Fitting a nanobody to a helical site on a transcriptional regulator

This site on a transcriptional regulator poses a problem of mixed chemistry. Its helical surface places hydrophobic side chains beside charged ones, and a binder must cover the former without stripping water from the latter unless it offers them a partner.

Target sequence: MPRSDSLICGVDRDVGMDEMLRRRLRAELLEVGFLNQCCLDLMESMEAEFSLTDDQRECIEQLSRFLQEGIGKLTSLSERVAAGDIVVLC

Starting nanobody: QWQLVESGGGLVQAGGSLRLSCTASGFSLINRLIGWYRQTAGNEREWVAFIDKRERTEYADSVKGRFTISRDNAKNTVYLQMNSLKPEDTAVYYCAARSLFEGLPQHWGQGTPVTVSS

A model of the two together, with the target as the first chain:
């Protein structure tokens, strides 16, 4: 298997190939979203279970906001991919 | 030492059901994202379902409503209940587990074959 599955770019693609690429992209977006959610859960546990300094707490809160925004964008992209609004190009 | 073992595959008629299991030994599934994937001959592995630590789930459109992923952390096991099986569900099914803490590669099982006859 090619190291990068994006090697499909430069080959004529039919409807079946486009559907397969769409499903793969959706799965990757969902996986990253789920991984980010696991990080967010961990950071919430740290705030609940450790005596953090004010600086440490602010750092964790900033990271949590970045992850929440990222998860939101990944969810939106995943829904658009599932709806056929976005296709894999290259 | 570290193993994922899939089981429960076999031959079933269309419309039938199977329950796949994925059991880890040598490591814990509790803090891992677990996925089921499947592969037909000549194709890449296709994602089927995910379950995370808080039991949030997601499914590929082709199986949604028919398949259910679940976990039993006490048994260090994840299940895939497959109902209303179709010939197109014929594949080798794999489970995989991923950890955020260790930076380790995704753990894969050896696979369990499922054949759905028409």
């Amino acid at each position: 298997m090619p190291r990068s599955d994006s090697l499909i770019c430069g080959v004529d693609r039919d409807v079946g190939m486009d559907e397969m690429l769409r499903r793969r992209l959706r799965a990757e977006l969902l996986e990253v979203g789920f991984l980010n959610q696991c990080c967010l859960d961990l950071m919430e546990s740290m705030e609940a279970e450790f005596s953090l300094t004010d600086d440490q707490r602010e750092c964790i809160e900033q990271l949590s906001r970045f992850l929440q925004e990222g998860i939101g964008k990944l969810t939106s992209l995943s829904e658009r991919v599932a709806a056929g609004d976005i296709v894999v190009l290259c | 030492q570290w193993q994922l073992v899939e089981s429960g595959g076999g031959l079933v008629q269309a419309g039938g059901s199977l329950r796949l299991s994925c059991t880890a030994s040598g490591f814990s599934l509790i803090n891992r994202l677990i996925g089921w994937y499947r592969q037909t001959a000549g194709n890449e592995r296709e994602w089927v379902a995910f379950i995370d630590k808080r039991e949030r789930t997601e499914y590929a459109d082709s199986v949604k409503g028919r398949f259910t992923i679940s976990r039993d952390n006490a048994k260090n096991t994840v299940y895939l209940q497959m109902n209303s099986l179709k010939p197109e569900d014929t594949a080798v099914y794999y489970c995989a587990a991923r950890s955020l803490f260790e930076g380790l590669p995704q753990h894969w099982g050896q696979g369990t074959p499922v054949t759905v006859s028409s």

Numbering runs sequentially along each chain, not by an antibody scheme. All structures and outcomes here were computed predictions, not laboratory results.

In the starting model, the binder's CDR loops covered a hydrophobic strip from target Leu30 to Leu42, while binder Arg54, Arg56 and Arg98 paired with neighboring acids. This design was the first running best.

In trial 1, per the model, L33D+F101M probably impaired recognition of the target. Binder Leu33 had rested against target Glu31, Phe34 and Leu35, and binder Phe101 against target Leu42. The variant could not be placed reliably. An aspartate beside an acid and two hydrophobic residues was a plausible liability, though the lost ring may also have mattered.

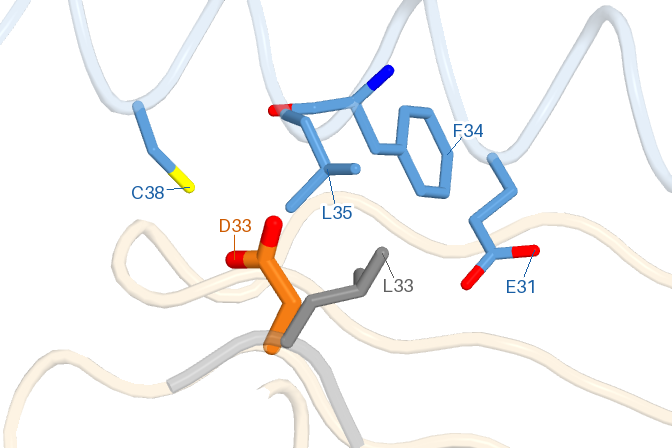
L33D overlaid on the earlier pose, with the old side chain gray, the new one orange, and target Glu31, Phe34, Leu35 and Cys38 blue. Dashes in these pictures mark polar contacts in a single prediction; the discussion ignores those that don't recur across predictions.

In trial 2, R54S+L100V appeared to impair predicted binding. Binder Arg54 had formed salt bridges with target Asp41 and Glu44, while binder Leu100 touched target Leu35, Cys38 and Cys39. No dependable arrangement emerged, but both replacements were shorter, and serine offered the acids no charge.

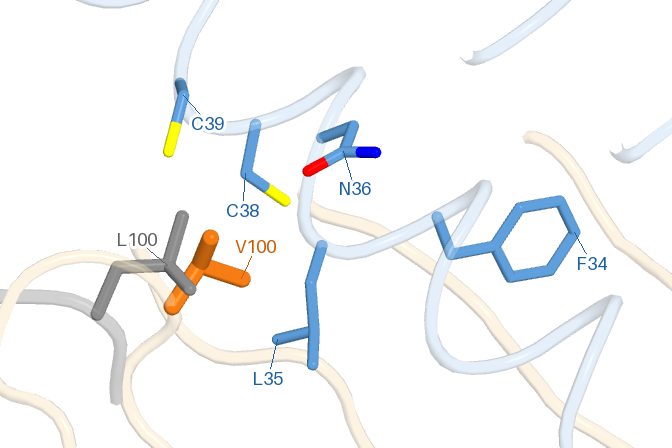
L100V overlaid on the earlier pose, near target Leu35, Cys38 and Cys39.

In trial 3, L33H+F101L seemed to disfavor complex formation relative to the running best. Its modelled placement was uncertain. As in trial 1, a more polar residue replaced the leucine beside target Phe34 and the ring on target Leu42 was removed, so the two possible costs remained entangled.

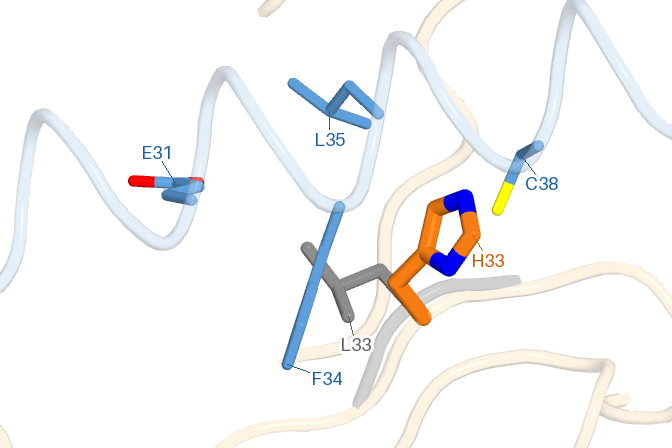
L33H overlaid on the earlier pose, near target Glu31, Phe34 and Leu35.

In trial 4, the model suggested that R56E+E58Q probably impaired recognition. Binder Arg56 had lain against target Gln37 and paired with Asp41, and binder Glu58 had touched target Phe34. The new contacts were unresolved, but reversing the charge at position 56 presumably turned attraction into repulsion.

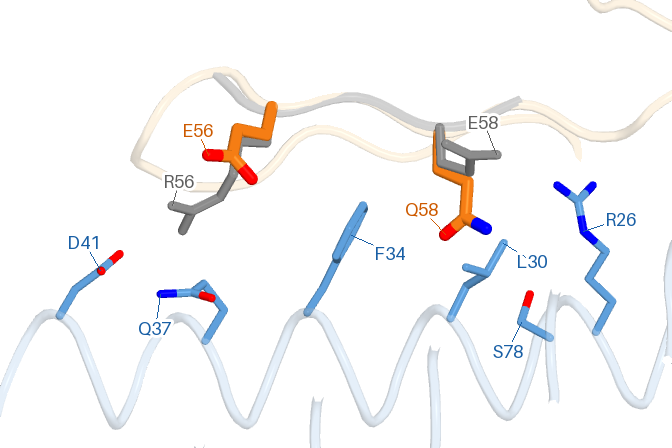
R56E+E58Q overlaid on the earlier pose, near target Leu30, Phe34, Gln37 and Asp41.

In trial 5, D52N+K53F appeared to improve predicted binding. Binder Asp52 had only grazed target Gln37 and Cys38, whereas Asn52 settled against Phe34 and Cys38 and hydrogen bonded to Asp41. Binder Lys53 had lacked a steady partner, whereas Phe53 covered target Asp41 and Leu42. The amide likely supplied a donor where two acids had been close, and the ring added buried surface. Some contacts lapsed, including the salt bridge from binder Arg54 to target Asp41, yet the pair was carried forward as the running best.

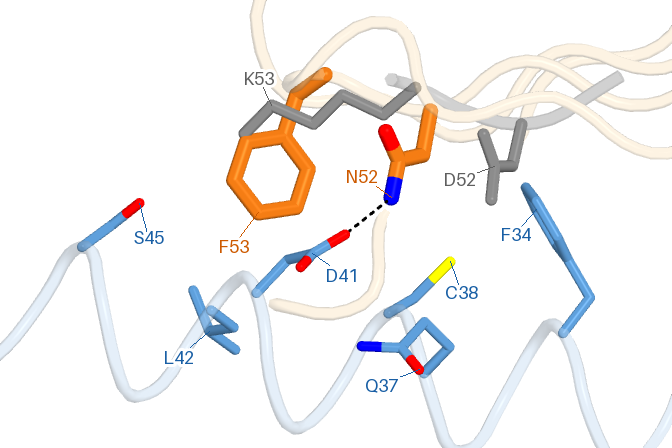
D52N+K53F beside target Phe34, Cys38, Asp41 and Leu42.

In trial 6, R54H+R56M seemed to disfavor modelled complex formation strongly. Binder Arg54 had paired with target Glu44, and binder Arg56 with target Asp41. The variant found no convincing placement, perhaps because methionine and a mostly neutral histidine left both acids without a countercharge.

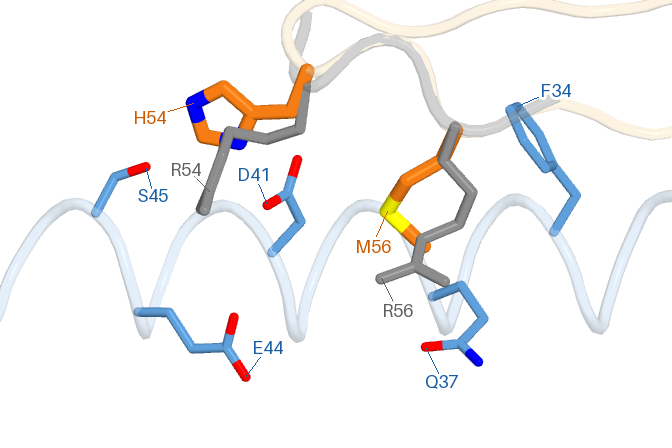
R54H+R56M beside target Phe34, Gln37, Asp41 and Glu44.

In trial 7, per the model, R54T+L104G probably impaired recognition. Binder Thr54 hydrogen bonded to target Asp41 but gave up the arginine's salt bridge to target Glu44. Binder position 104 made no lasting contact before or after, which pointed toward the lost charge, although glycine could also have loosened CDR3.

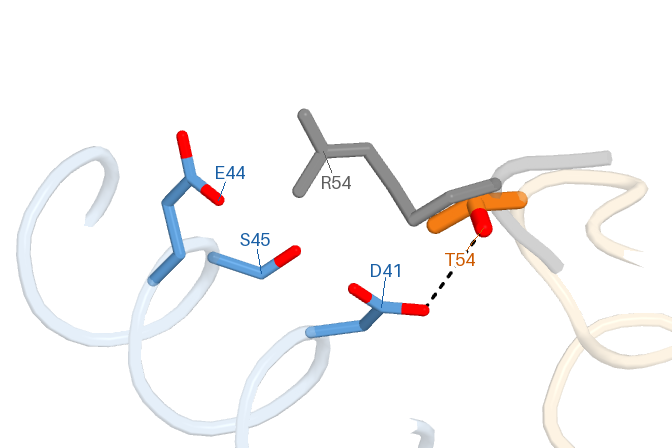
R54T beside target Asp41, Glu44 and Ser45.

In trial 8, F50Y+N52M appeared to impair predicted binding severely. Binder Phe50 had lain against target Glu31 and Phe34, and the variant had no reliable docking position. The added hydroxyl may have crowded that spot, while methionine could not reproduce the hydrogen bond from binder Asn52 to target Asp41.

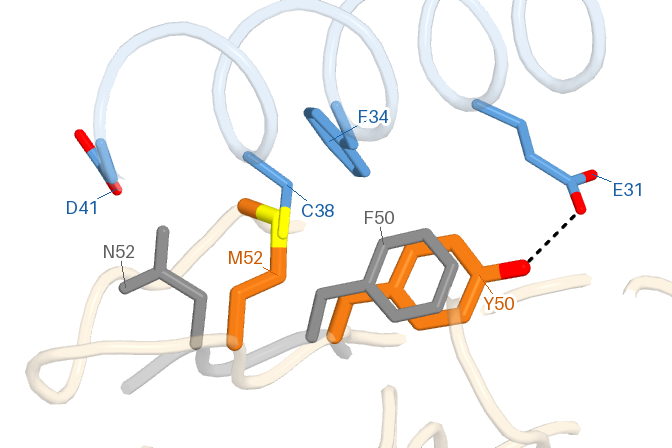
F50Y+N52M beside target Glu31, Phe34, Cys38 and Asp41.

In trial 9, R32Y+R54K seemed to favor complex formation in the model and became the running best. Binder Lys54 kept the arginine's contact with target Asp41 and salt bridge to target Glu44, suggesting that either positive group could serve. Neither residue at binder position 32 held onto the target. Elsewhere, binder Arg98 regained a salt bridge with target Glu31, and binder Asn52 left target Phe34. The contacts did not clearly explain the gain.

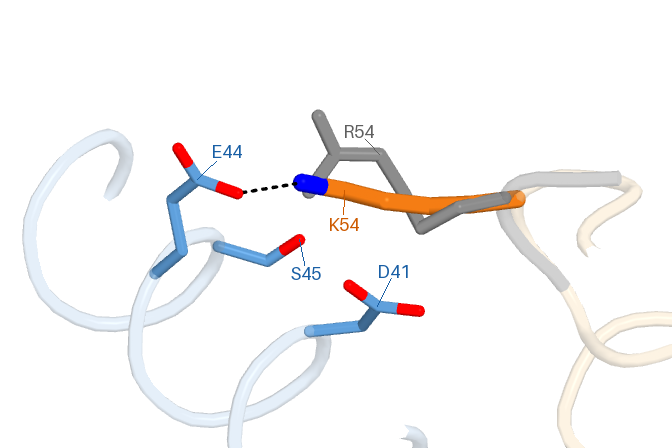
R54K beside target Asp41, Glu44 and Ser45.

In trial 10, by the model's account, F50N+F53W probably impaired recognition greatly. One binder phenylalanine had covered target Glu31 and Phe34, the other Asp41 and Leu42. No trustworthy structure resulted, so lost hydrophobic surface at position 50 and excess bulk at 53 were only candidate explanations.

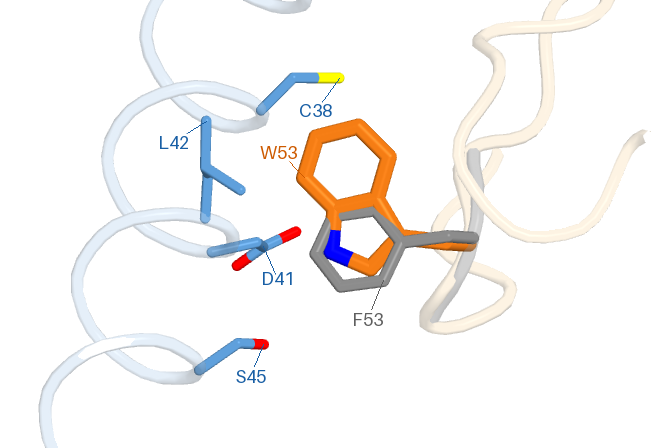
F53W beside target Cys38, Asp41, Leu42 and Ser45.

In trial 11, N52S+F53H appeared to weaken predicted binding. Binder Ser52 touched target Phe34 instead of Cys38 and Asp41, and binder His53 retained only target Leu42. Binder Lys54 also traded its salt bridge with target Glu44 for a hydrogen bond to Ser45. The loop had apparently loosened its hold on both acids.

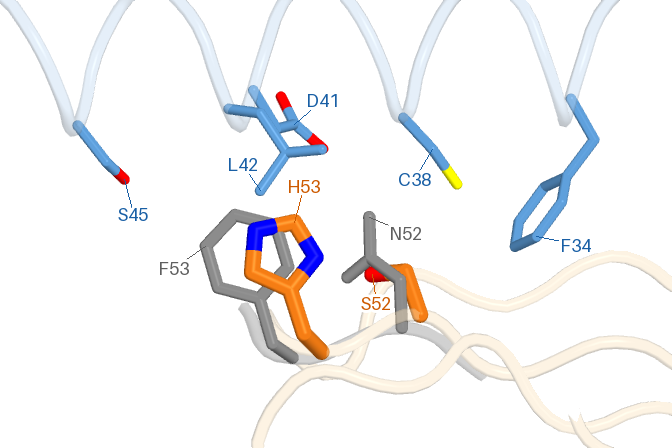
N52S+F53H beside target Phe34, Cys38, Asp41 and Leu42.

In trial 12, F50Y+R56L seemed to disfavor modelled complex formation sharply relative to the running best. The binder's position became uncertain. Leucine might have mimicked binder Arg56 against target Phe34 and Gln37, but could not pair with Asp41. Tyrosine at position 50 again accompanied a large setback, without being tested alone.

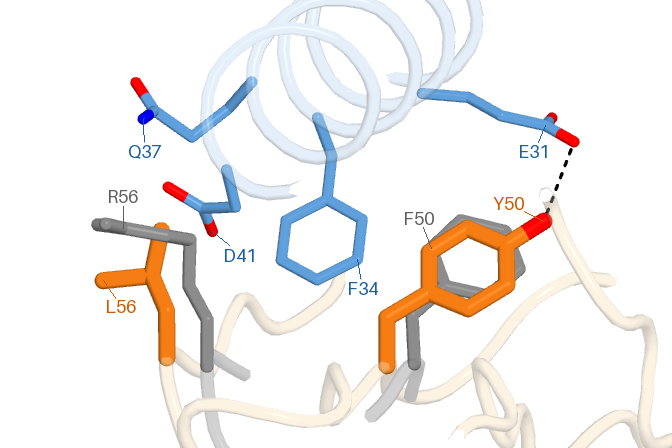
F50Y+R56L beside target Glu31, Phe34, Gln37 and Asp41.

In trial 13, per the model, F50M+R98H probably impaired recognition. Binder Met50 still touched target Phe34 but no longer Glu31, and binder His98 lost the salt bridge to that same acid. Binder Tyr37 gained a hydrogen bond to target Glu31, while binder Trp47 lost one to the backbone of target Ala27. Methionine seemed only a partial stand-in for the ring.

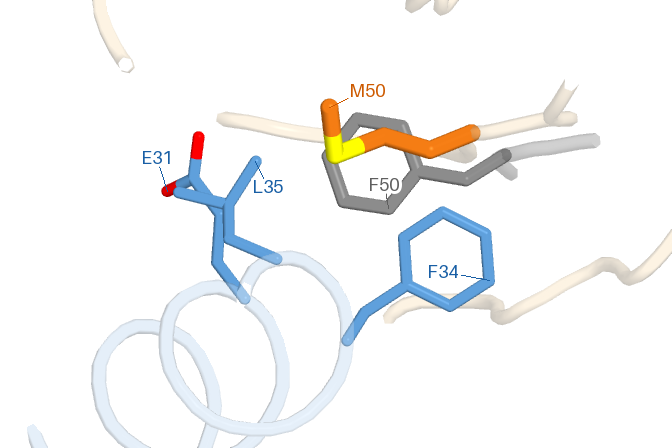
F50M beside target Glu31, Phe34 and Leu35.

In trial 14, N52L+L100V appeared to reduce predicted binding greatly. Binder Asn52 had engaged target Cys38 and Asp41, and binder Leu100 had spanned target Cys38 and Leu42. The new contacts could not be assigned, but a leucine side chain has no hydrogen bond donor, and valine may have lacked reach.

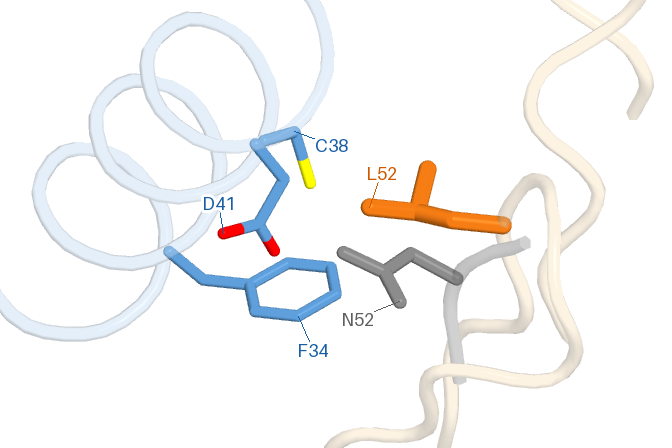
N52L beside target Phe34, Cys38 and Asp41.

In trial 15, N52S+L100I seemed to disfavor complex formation strongly in the model. Both new side chains merely brushed the surface around target Cys38, and binder Lys54 again lost target Glu44. The setback exceeded that of trial 11, which shared N52S, hinting that branching near the backbone suited position 100 poorly.

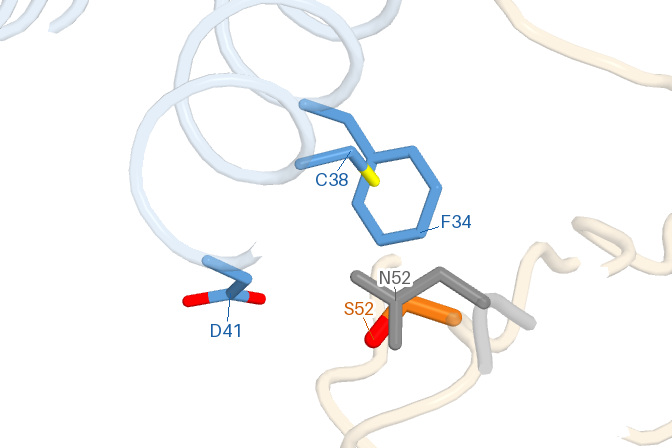
N52S beside target Phe34, Cys38 and Asp41.

In trial 16, L33I+E58L appeared to improve predicted binding and was kept. Binder Leu33 had touched target Phe34, whereas Ile33 met target Cys38. Binder Leu58 preserved the glutamate's contact with target Phe34 and added Leu30. Replacing a charge over this hydrophobic patch plausibly made burial cheaper, though neither change was isolated.

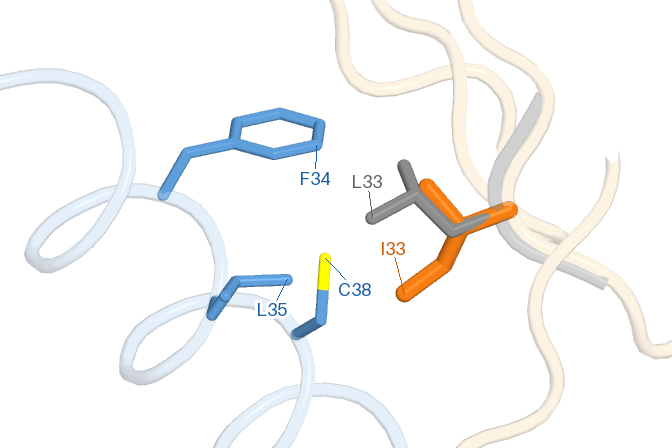
L33I beside target Phe34, Leu35 and Cys38.

The overall best design carried R32Y+L33I+D52N+K53F+R54K+E58L. It was predicted to be far better than the start, with moderate confidence in its interface.

Final nanobody: QWQLVESGGGLVQAGGSLRLSCTASGFSLINYIIGWYRQTAGNEREWVAFINFKERTLYADSVKGRFTISRDNAKNTVYLQMNSLKPEDTAVYYCAARSLFEGLPQHWGQGTPVTVSS

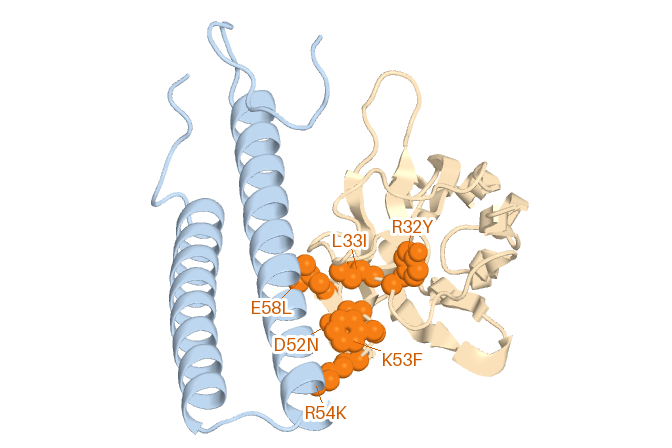
The whole final complex, with the target pale blue, the binder pale orange and side chains that differ from the start as orange spheres.

For this target, the predictions favored hydrophobic cover along the strip of Leu30, Phe34, Cys38 and Leu42, supplied by binder Ile33, Trp47, Phe50, Phe53, Leu58, Leu100 and Phe101. Beside it, they favored a neutral amide at binder position 52 and a positive charge at 56, both facing target Asp41, and another positive charge at 54 facing target Glu44. In the binder's framework, Glu44 and Asp61 paired with target Arg24 and Arg26, although they, like Trp47, were never varied.

Because changes came in pairs, the cautions remained inferences. The predictions disfavored binders that lost the positive charge at 54, 56 or possibly 98, replaced Phe50 or Asn52, put valine or isoleucine at 100, or combined a polar residue at 33 with loss of the ring at 101.